# Substitutions in an antibody Fv against bacterioferritin

The target is bacterioferritin from Eubacteriales: MAVTSNHVIYRGYTDSSPYPPIRIQAPNKDYANILMDDLAGPKGEFTAMIMYFYQHNMAGKDSGDYGAVIMRIAIAELHHMDILTAVIRKLGGNPQFRGSSKSNKRYWNANSVSYSQDLCKSLKIALEGENHAIEAYENHIQIIEDPNIKNILTRIVVDEKLHKNYITQMIEKYCT

The starting Fv, numbered sequentially along its heavy (H:) and light (L:) chains, is: VH: EVQLVESGGGLIQPGGSLRLSCAASGLAIKNLDVHWVRQAPGKGLEWVSVLNFQGNAYYADSVKGRFTISRNNSKNTLYLQMNSLRAEDTAIYYCARSFPGRLDSWGQGTLVTVSS VL: DIQMTQSPSSVSASVGDRVTITCRASQGIEDELAWYQQKPGKAPQLLIYAADTLESGVPPRFSGSGSGTDFTLTITSLQPEDFASYYCQQSYDERRWTFGGGTKVEIK

Backbone model:
């Protein structure tokens, strides 16, 4: 019997625990503005998702399972975008793909994406992105007082640490 | 290069206890998913347990409730505490590091013999 | 538990022969299948993962194929260093990995 399809349907590279319910204490446009950077600031989730999608499509055979895993990571970042969008809307924001007031509300564009095709450069750029995401979320957890939002961001950080762990081990194995 | 070295095997009576160690070098064990796999003399491989980097542990049914996997990050060492040992636990015990779906680095094993 | 049934249990072959080993899962496991080689007195070594991806440094005479429930390891030109035991392993159940029973390849 001939095999007719080899398209892989990927699952997100996420922790197995469920995401918390999308709840807020009260509308708060300052909090919405903070989360806009996480959504679509230059180093936010949209940049990560698109960059990892590109890396997936450009990964060579000599990259172990990186091509597959980085696509699963991209899908996880899309889940994070979905969650952030829901939170921003409840807070009274409009989740357009643009950063906060700190970025002059500039619309996202493809110049935020690295197009490196070298495995080790791609891994190091990915590690930098994961470190930035963790630091940004942890800072936002400290300054946002709504415990529902803290729980949501904390759960997203669990996924980012999972991504960081995989990427770090890939660097150690392939980039000596 | 990651290296794993098991120790603590030996001869023990049924019902006894033994703790195996797996010393890691080249990588920090806190960042690793590490497994125990055993092989009875003349038999095949049997997966025993995993401790993932997040600290979650899972066990084969044959050892659940009797064995406990743990680690000490400051000593860079994984442990397998084996209680209520049985003759069928006699095996060479390997520790092995995983990437998704595979065990890419293995120790050389330590022999545990359970006999009266 | 997902049972992995491996066959044959042993095979005798000559240098240069093509050797085929099969592994069947008791349920679909997608491509979550790895193959290991174990030489006498040594720890196992990874050969193939994700059903068909060769680990770095593994000679190209080894290949893997299959998906779902039926998987095959092929050695296309058997060499003296290839006599060993071979094991398949599923990782589809992340909480309960399992191995096949093994296949011993003997050089005739």
């Amino acid at each position: 019997m001939a095999v007719t399809s080899n398209h892989v349907i990927y699952r997100g590279y996420t922790d197995s625990s469920p995401y918390p319910p999308i709840r807020i204490q009260a509308p708060n446009k300052d909090y919405a503005n903070i989360l806009m950077d996480d959504l679509a600031g230059p180093k936010g989730e949209f940049t990560a998702m698109i960059m990892y999608f590109y890396q997936h499509n450009m990964a060579g055979k000599d990259s172990g399972d990186y091509g597959a895993v980085i696509m699963r990571i991209a899908i996880a970042e899309l889940h994070h975008m979905d969650i952030l969008t829901a939170v921003i809307r409840k807070l009274g924001g409009n989740p357009q793909f643009r950063g906060s007031s700190k970025s002059n509300k500039r619309y996202w564009n493809a110049n935020s994406v690295s197009y490196s095709q070298d495995l080790c450069k791609s891994l190091k750029i990915a590690l930098e992105g994961e470190n930035h995401a963790i630091e940004a979320y942890e800072n936002h957890i400290q300054i946002i007082e709504d415990p529902n939002i803290k729980n949501i961001l904390t759960r997203i950080v669990v996924d980012e640490k999972l991504h960081k762990n995989y990427i770090t081990q890939m660097i150690e194995k392939y980039c000596t | 290069e990651v290296q794993l070295v098991e120790s603590g095997g030996g001869l023990i009576q049924p019902g006894g206890s033994l703790r195996l160690s797996c010393a890691a070098s080249g990588l920090a064990i806190k960042n690793l998913d590490v497994h125990w796999v055993r092989q009875a003399p003349g038999k095949g491989l049997e997966w025993v347990s995993v401790l993932n980097f997040q600290g979650n542990a899972y066990y084969a049914d044959s050892v659940k409730g009797r064995f406990t996997i743990s680690r000490n990050n400051s000593k860079n060492t994984l442990y397998l505490q084996m209680n209520s040992l049985r003759a069928e636990d006699t095996a060479i015990y390997y520790c092995a590091r995983s990437f998704p779906g595979r065990l890419d680095s293995w120790g050389q094993g330590t022999l545990v013999t359970v006999s009266s | 538990d997902i049972q992995m049934t491996q066959s044959p249990s042993s095979v005798s072959a000559s240098v240069g022969d093509r050797v085929t080993i099969t592994c069947r899962a008791s349920q679909g496991i997608e491509d979550e299948l790895a193959w290991y080689q174990q030489k006498p007195g040594k720890a196992p070594q990874l050969l193939i993962y994700a059903a068909d991806t060769l680990e770095s440094g593994v000679p190209p005479r080894f290949s893997g194929s299959g998906s779902g429930t039926d998987f095959t390891l092929t050695i296309t030109s058997l060499q003296p260093e290839d006599f060993a035991s071979y094991y398949c392993q599923q990782s589809y159940d992340e909480r309960r990995w399992t191995f096949g029973g093994g296949t011993k390849v003997e050089i005739k």

All structures here are computed, so every effect on binding is a prediction rather than a measurement.

## 1. H:N31I/H:D104A

Predicted binding is reduced by H:N31I/H:D104A. In the starting design, H:Asn31 makes backbone hydrogen bonds with target Asn165 and Gln169, and H:Asp104 forms a salt bridge with target Lys173. The mutant cannot be placed reliably on the target. Alanine cannot form the salt bridge, but either substitution could be responsible. The starting design remains the incumbent.

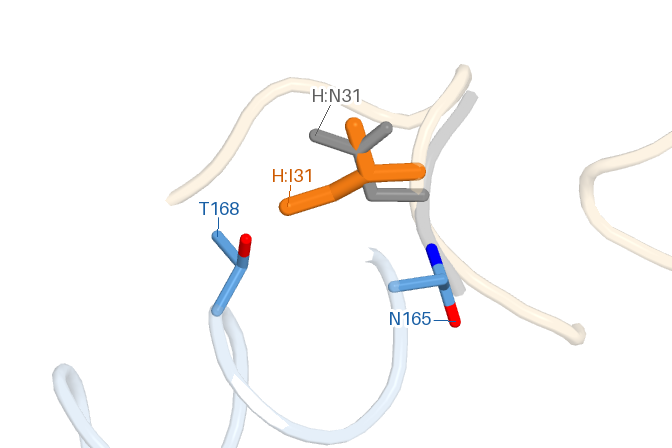
H:N31I is shown with the old side chain in gray, the new one in orange, and target Asn165 and Thr168 in blue. These views use one predicted model apiece and draw its polar contacts as dashes; the discussion ignores those that don't recur across predictions.

## 2. H:Q54P/H:D104N

With H:Q54P/H:D104N, predicted affinity falls sharply. H:Gln54 only grazes target Asp15, Val158 and Leu162, and the mutant has no dependable binding geometry. Proline may distort CDR-H2, while asparagine at H:104 removes the charge that pairs with target Lys173.

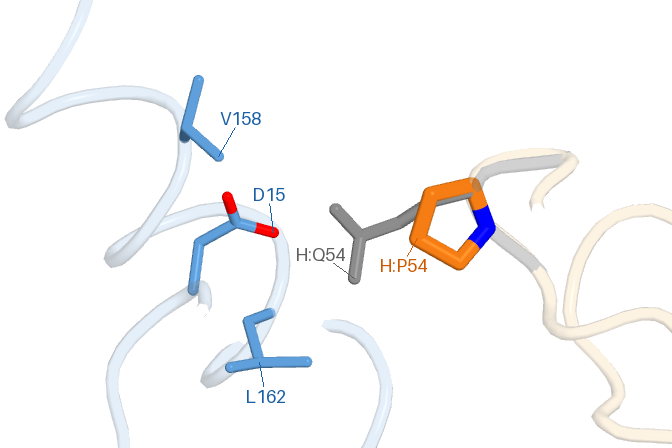
H:Q54P is overlaid on the incumbent's pose near target Asp15, Val158 and Leu162.

## 3. H:L27N/H:N31Y

H:L27N/H:N31Y gives a large predicted loss. H:Leu27 rests against target Glu172, a contact that polar asparagine may serve poorly, and tyrosine may be too bulky beside target Asn165. Both explanations are tentative because the mutant's placement is uncertain.

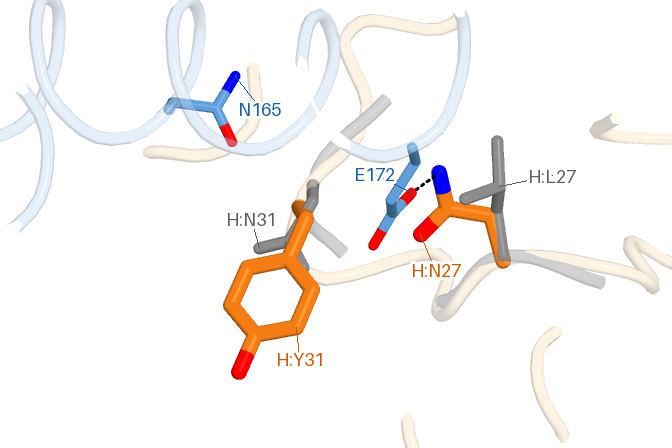
H:N31Y and H:L27N appear with target Asn165 and Glu172.

## 4. H:F53L/H:F99S

Predicted binding is greatly reduced by H:F53L/H:F99S. Both rings lie against a helical stretch of the target: H:Phe53 meets Leu162 and Asn165, and H:Phe99 meets Tyr166, Gln169 and nearby Lys173. No trustworthy complex emerges for the mutant, plausibly because the smaller side chains give up too much packing surface.

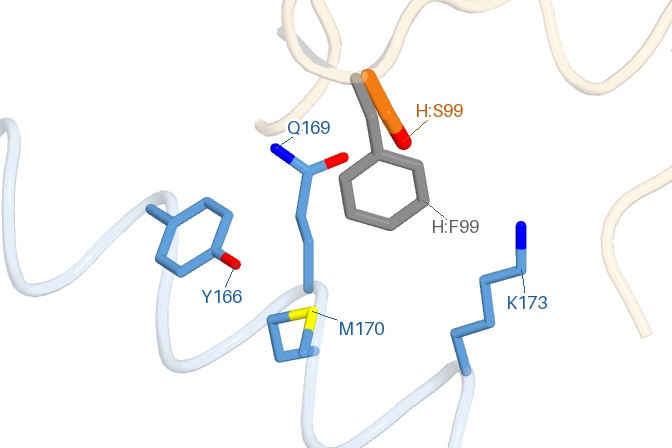
H:F99S is overlaid on the incumbent's pose with target Tyr166, Gln169, Met170 and Lys173.

## 5. H:L32N/L:Y49L

For H:L32N/L:Y49L, predicted affinity falls steeply. H:Leu32 makes only marginal contact with target Gln169, while the framework residue L:Tyr49 leans on target Asp65. The new contacts cannot be established, but H:Leu32 may matter more for supporting its own loop than for touching the target.

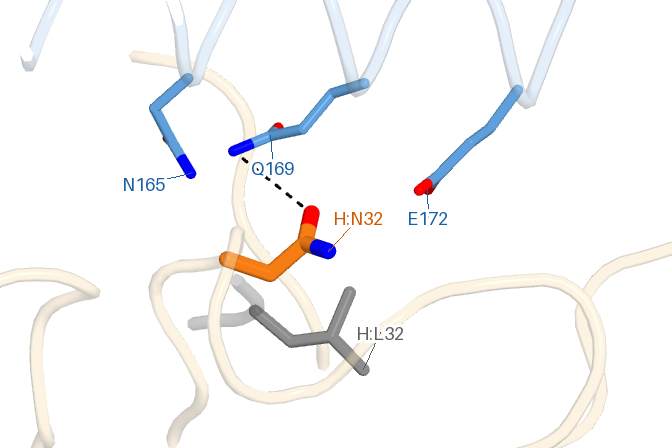
H:L32N is shown near target Asn165, Gln169 and Glu172.

## 6. H:D104Q

H:D104Q alone produces a large predicted loss. Neutral glutamine cannot replace the aspartate's salt bridge to target Lys173, and the Fv no longer has a well-defined position. All three neutral replacements at H:104 occur in losing mutants, which suggests that this incumbent depends on the charge.

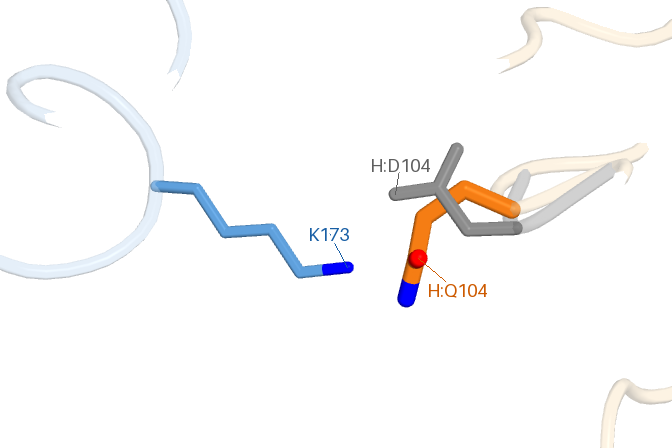
H:D104Q is overlaid on the incumbent's pose beside target Lys173.

## 7. L:Y49L

With L:Y49L by itself, predicted binding is reduced. Leucine may not reproduce the broad contact of tyrosine with target Asp65, although the model is too uncertain to show this. The loss is milder than in mutant 5, implying that H:L32N adds a cost there.

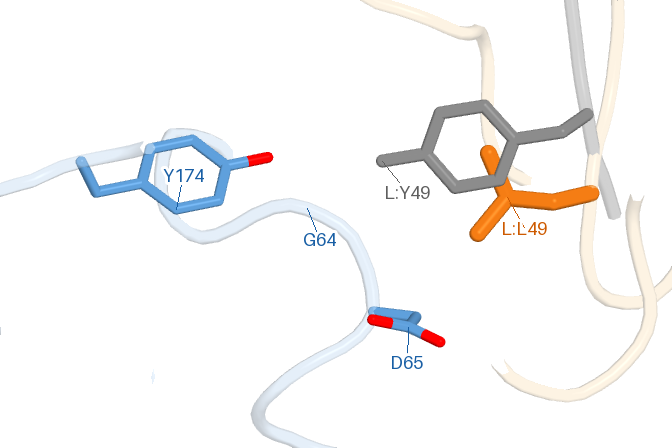
L:Y49L appears with target Gly64, Asp65 and Tyr174.

## 8. L:R96P

Predicted affinity falls sharply with L:R96P. L:Arg96 has no persistent contact with the target and the mutant's placement is unresolved, so contacts do not explain the result. Proline restricts the backbone and may change the shape of CDR-L3.

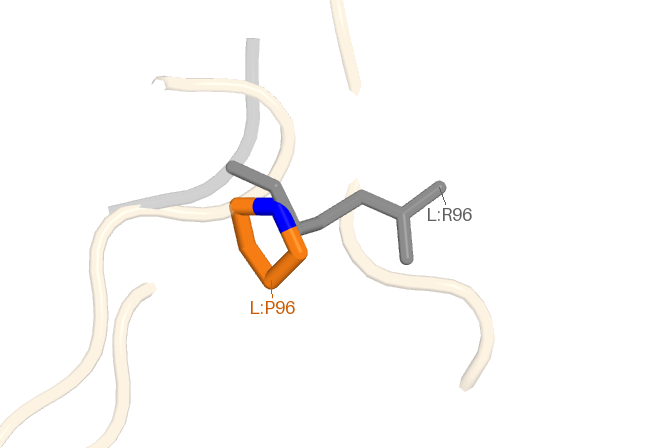
L:R96P is overlaid on the incumbent's pose, with no target residue close enough to draw.

## 9. H:N31L

H:N31L gives a predicted gain. Leucine keeps the backbone hydrogen bonds with target Asn165 and Gln169, so these do not require an asparagine side chain. The unchanged contacts leave the gain unexplained, though leucine may offer a better nonpolar fit beside the helix. Isoleucine and tyrosine have different shapes, but their accompanying substitutions prevent a direct comparison. This mutant becomes the incumbent.

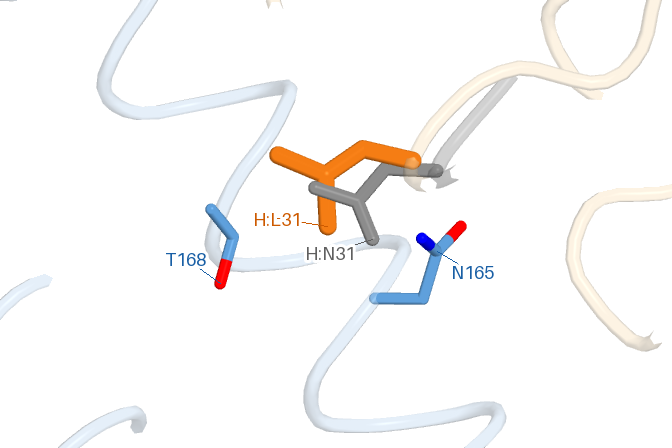
H:N31L is shown beside target Asn165 and Thr168.

## 10. L:E30L/L:W97F

Predicted binding is improved by L:E30L/L:W97F. L:Glu30 forms a salt bridge with target Arg11, whereas leucine nestles against target Ile9 and Arg11. Neither aromatic residue at L:97 contacts the target consistently, though an indirect contribution is possible.

The interface also shifts. L:Tyr92 gains packing and a backbone hydrogen bond with target Arg11, and H:Pro100 reaches target Val69. Meanwhile, target Lys173 loses its contact with H:Phe99 and its salt bridges with H:Asp104 and L:Glu55. The new contacts appear to outweigh the lost charge pairs, and both substitutions are carried forward.

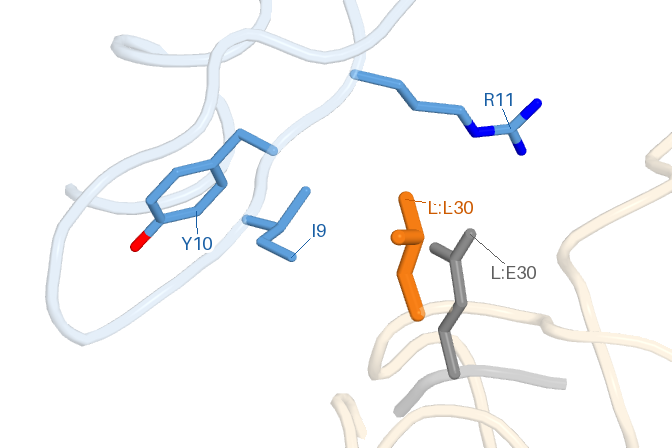
L:E30L appears with target Ile9, Tyr10 and Arg11.

## 11. L:Y49P/L:Y92P

L:Y49P/L:Y92P brings a predicted loss. L:Pro49 scarcely reaches target Asp65, and L:Pro92 keeps the backbone hydrogen bond to target Arg11 but loses the tyrosine's packing. A new backbone hydrogen bond between L:Asp93 and target Ser16 apparently does not make up for removing the two aromatic rings.

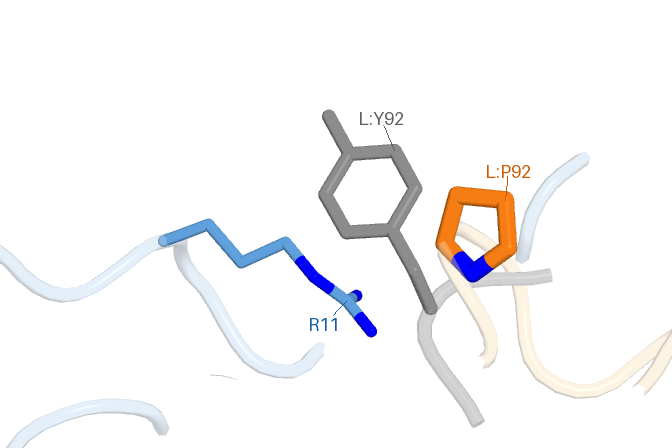
L:Y92P is shown beside target Arg11.

## 12. H:F99N/H:R102K

With H:F99N/H:R102K, predicted binding is greatly reduced. In the incumbent, H:Phe99 sits against target Tyr166, Gln169 and Met170, while H:Arg102 pairs with target Asp65 despite the nearby positive charge of target Lys173. The mutant yields no reliable arrangement. Asparagine probably sacrifices packing, and lysine, though still positive, may not match arginine's hydrogen-bonding geometry.

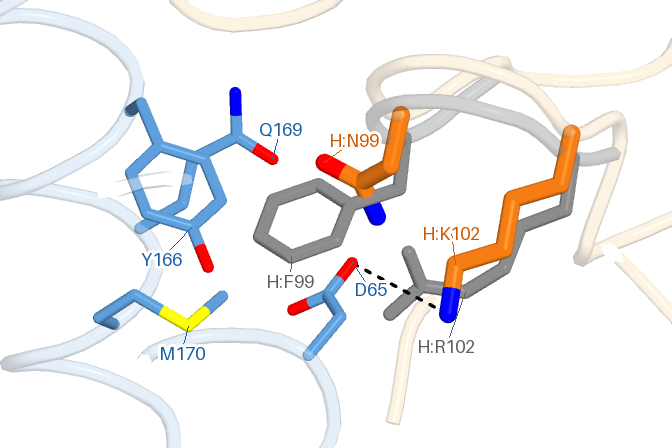
H:F99N and H:R102K appear with target Asp65, Tyr166, Gln169 and Met170.

## 13. L:L30D/L:R95E

A large predicted loss follows L:L30D/L:R95E. The substitutions remove the leucine lying against target Ile9 and Arg11 and the arginine lying against target Ser16. Where the new side chains sit is unclear, but aspartate offers little nonpolar surface, and glutamate may be repelled by target Asp15.

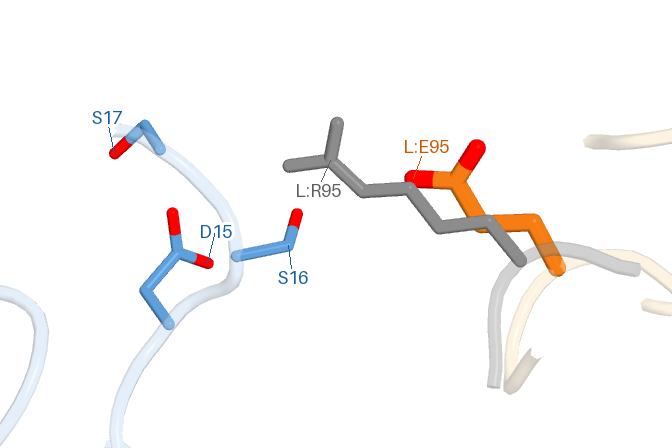
L:R95E is shown near target Asp15, Ser16 and Ser17.

## 14. H:F99L/L:Y92V

Predicted affinity falls steeply for H:F99L/L:Y92V. H:Leu99 loses contact with target Tyr166 and Met170 and only brushes Gln169. L:Val92 just reaches target Arg11, without the former hydrogen bond or close packing. Both replacements are hydrophobic, so ring size and shape seem to matter at one or both positions.

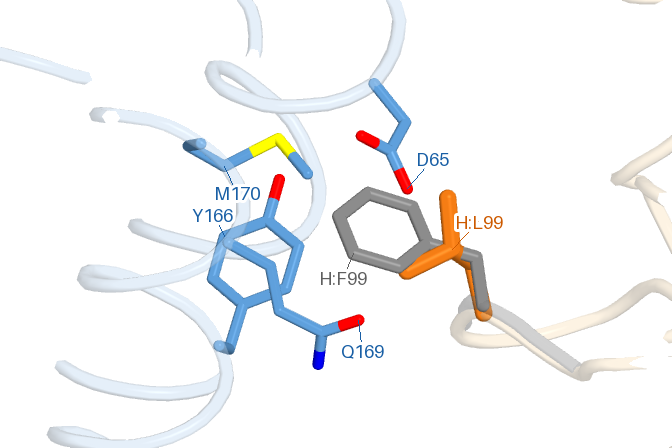
H:F99L appears with target Asp65, Tyr166, Gln169 and Met170.

## 15. L:Y92E/L:R95L

L:Y92E/L:R95L leaves predicted binding greatly reduced. L:Glu92 forms a salt bridge with target Arg11 in place of the tyrosine's packing and backbone hydrogen bond. L:Leu95 retains little of the arginine's contact with target Ser16, and H:Pro100 no longer rests on target Val69. As in mutant 10, the design with more packing around target Arg11 fares better than the one with the charge pair.

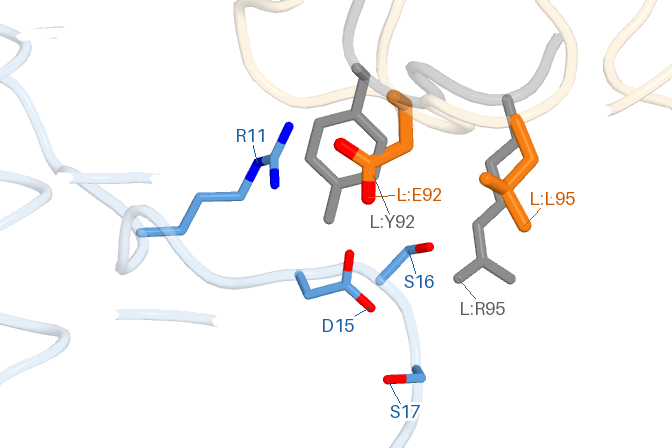
L:R95L and L:Y92E are shown with target Arg11, Asp15, Ser16 and Ser17.

## 16. H:L27I/H:P100V

With H:L27I/H:P100V, predicted affinity rises sharply. H:Ile27 keeps the leucine's contact with target Glu172 but loses Gln169, and H:Val100 keeps the proline's contacts with target Val69 and Tyr166 but loses Tyr13. Elsewhere, L:Glu94 gains a hydrogen bond to the backbone of target Ser16, while approaching the like-charged Asp15.

These contacts do not readily explain so large a gain. Replacing proline may let CDR-H3 settle more comfortably, but neither substitution is tested alone. Both join the incumbent.

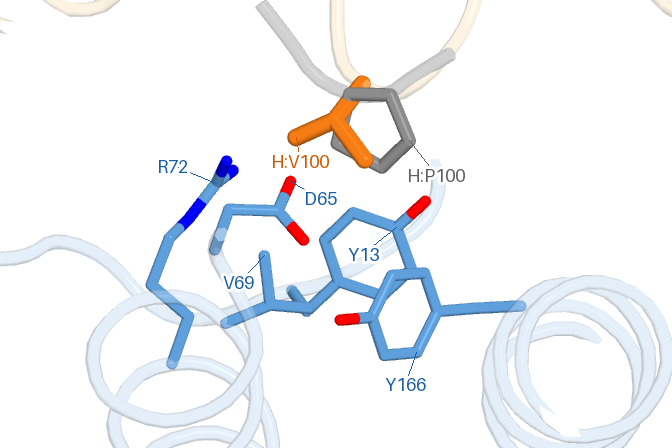
H:P100V appears with target Tyr13, Asp65, Val69, Arg72 and Tyr166.

## The resulting design

Mutant 16 is the best overall, with predicted binding greatly improved over the start. It carries H:L27I/H:N31L/H:P100V and L:E30L/L:W97F.

Its sequence is: VH: EVQLVESGGGLIQPGGSLRLSCAASGIAIKLLDVHWVRQAPGKGLEWVSVLNFQGNAYYADSVKGRFTISRNNSKNTLYLQMNSLRAEDTAIYYCARSFVGRLDSWGQGTLVTVSS VL: DIQMTQSPSSVSASVGDRVTITCRASQGILDELAWYQQKPGKAPQLLIYAADTLESGVPPRFSGSGSGTDFTLTITSLQPEDFASYYCQQSYDERRFTFGGGTKVEIK

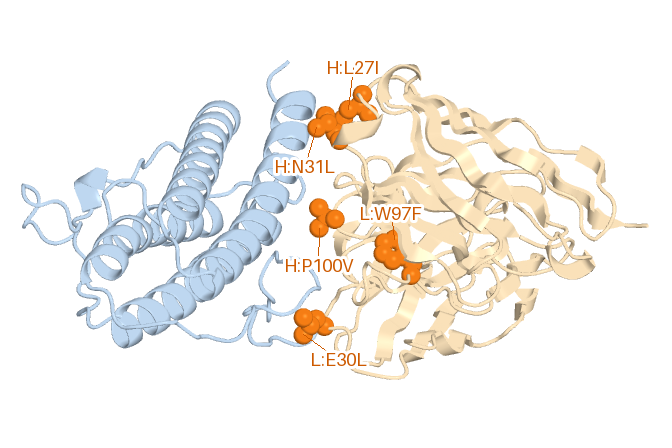
The final complex shows the target in pale blue and the binder in pale orange, with side chains that differ from the start as orange spheres.

## What this target wants from a binder

Along the target's helices, the predictions favor aromatic and aliphatic packing. H:Phe53 covers target Lys161, Leu162 and Asn165, and H:Phe99 covers target Tyr166, Gln169 and Met170. Around them, H:Ile27 meets target Glu172, H:Val100 meets target Val69 and Tyr166, and H:Leu31 lies against target Thr168 while keeping its backbone hydrogen bonds. Two arginines supply polar anchors: H:Arg97 to target Gln169, and H:Arg102 to target Asp65.

At the target's N-terminal loop, the favored design surrounds Arg11 with nonpolar L:Leu30, aromatic L:Tyr92 and a salt bridge from L:Glu32. L:Arg95 pairs with target Asp15, and L:Glu94 hydrogen-bonds to target Ser16.

The predictions disfavor shrinking the rings at H:99, L:49 and L:92, introducing proline into CDR-H2 or CDR-L3, and placing acids at L:30, L:92 or L:95, although much of this evidence comes from paired substitutions. They also favor keeping H:Asp104, at least while it pairs with target Lys173.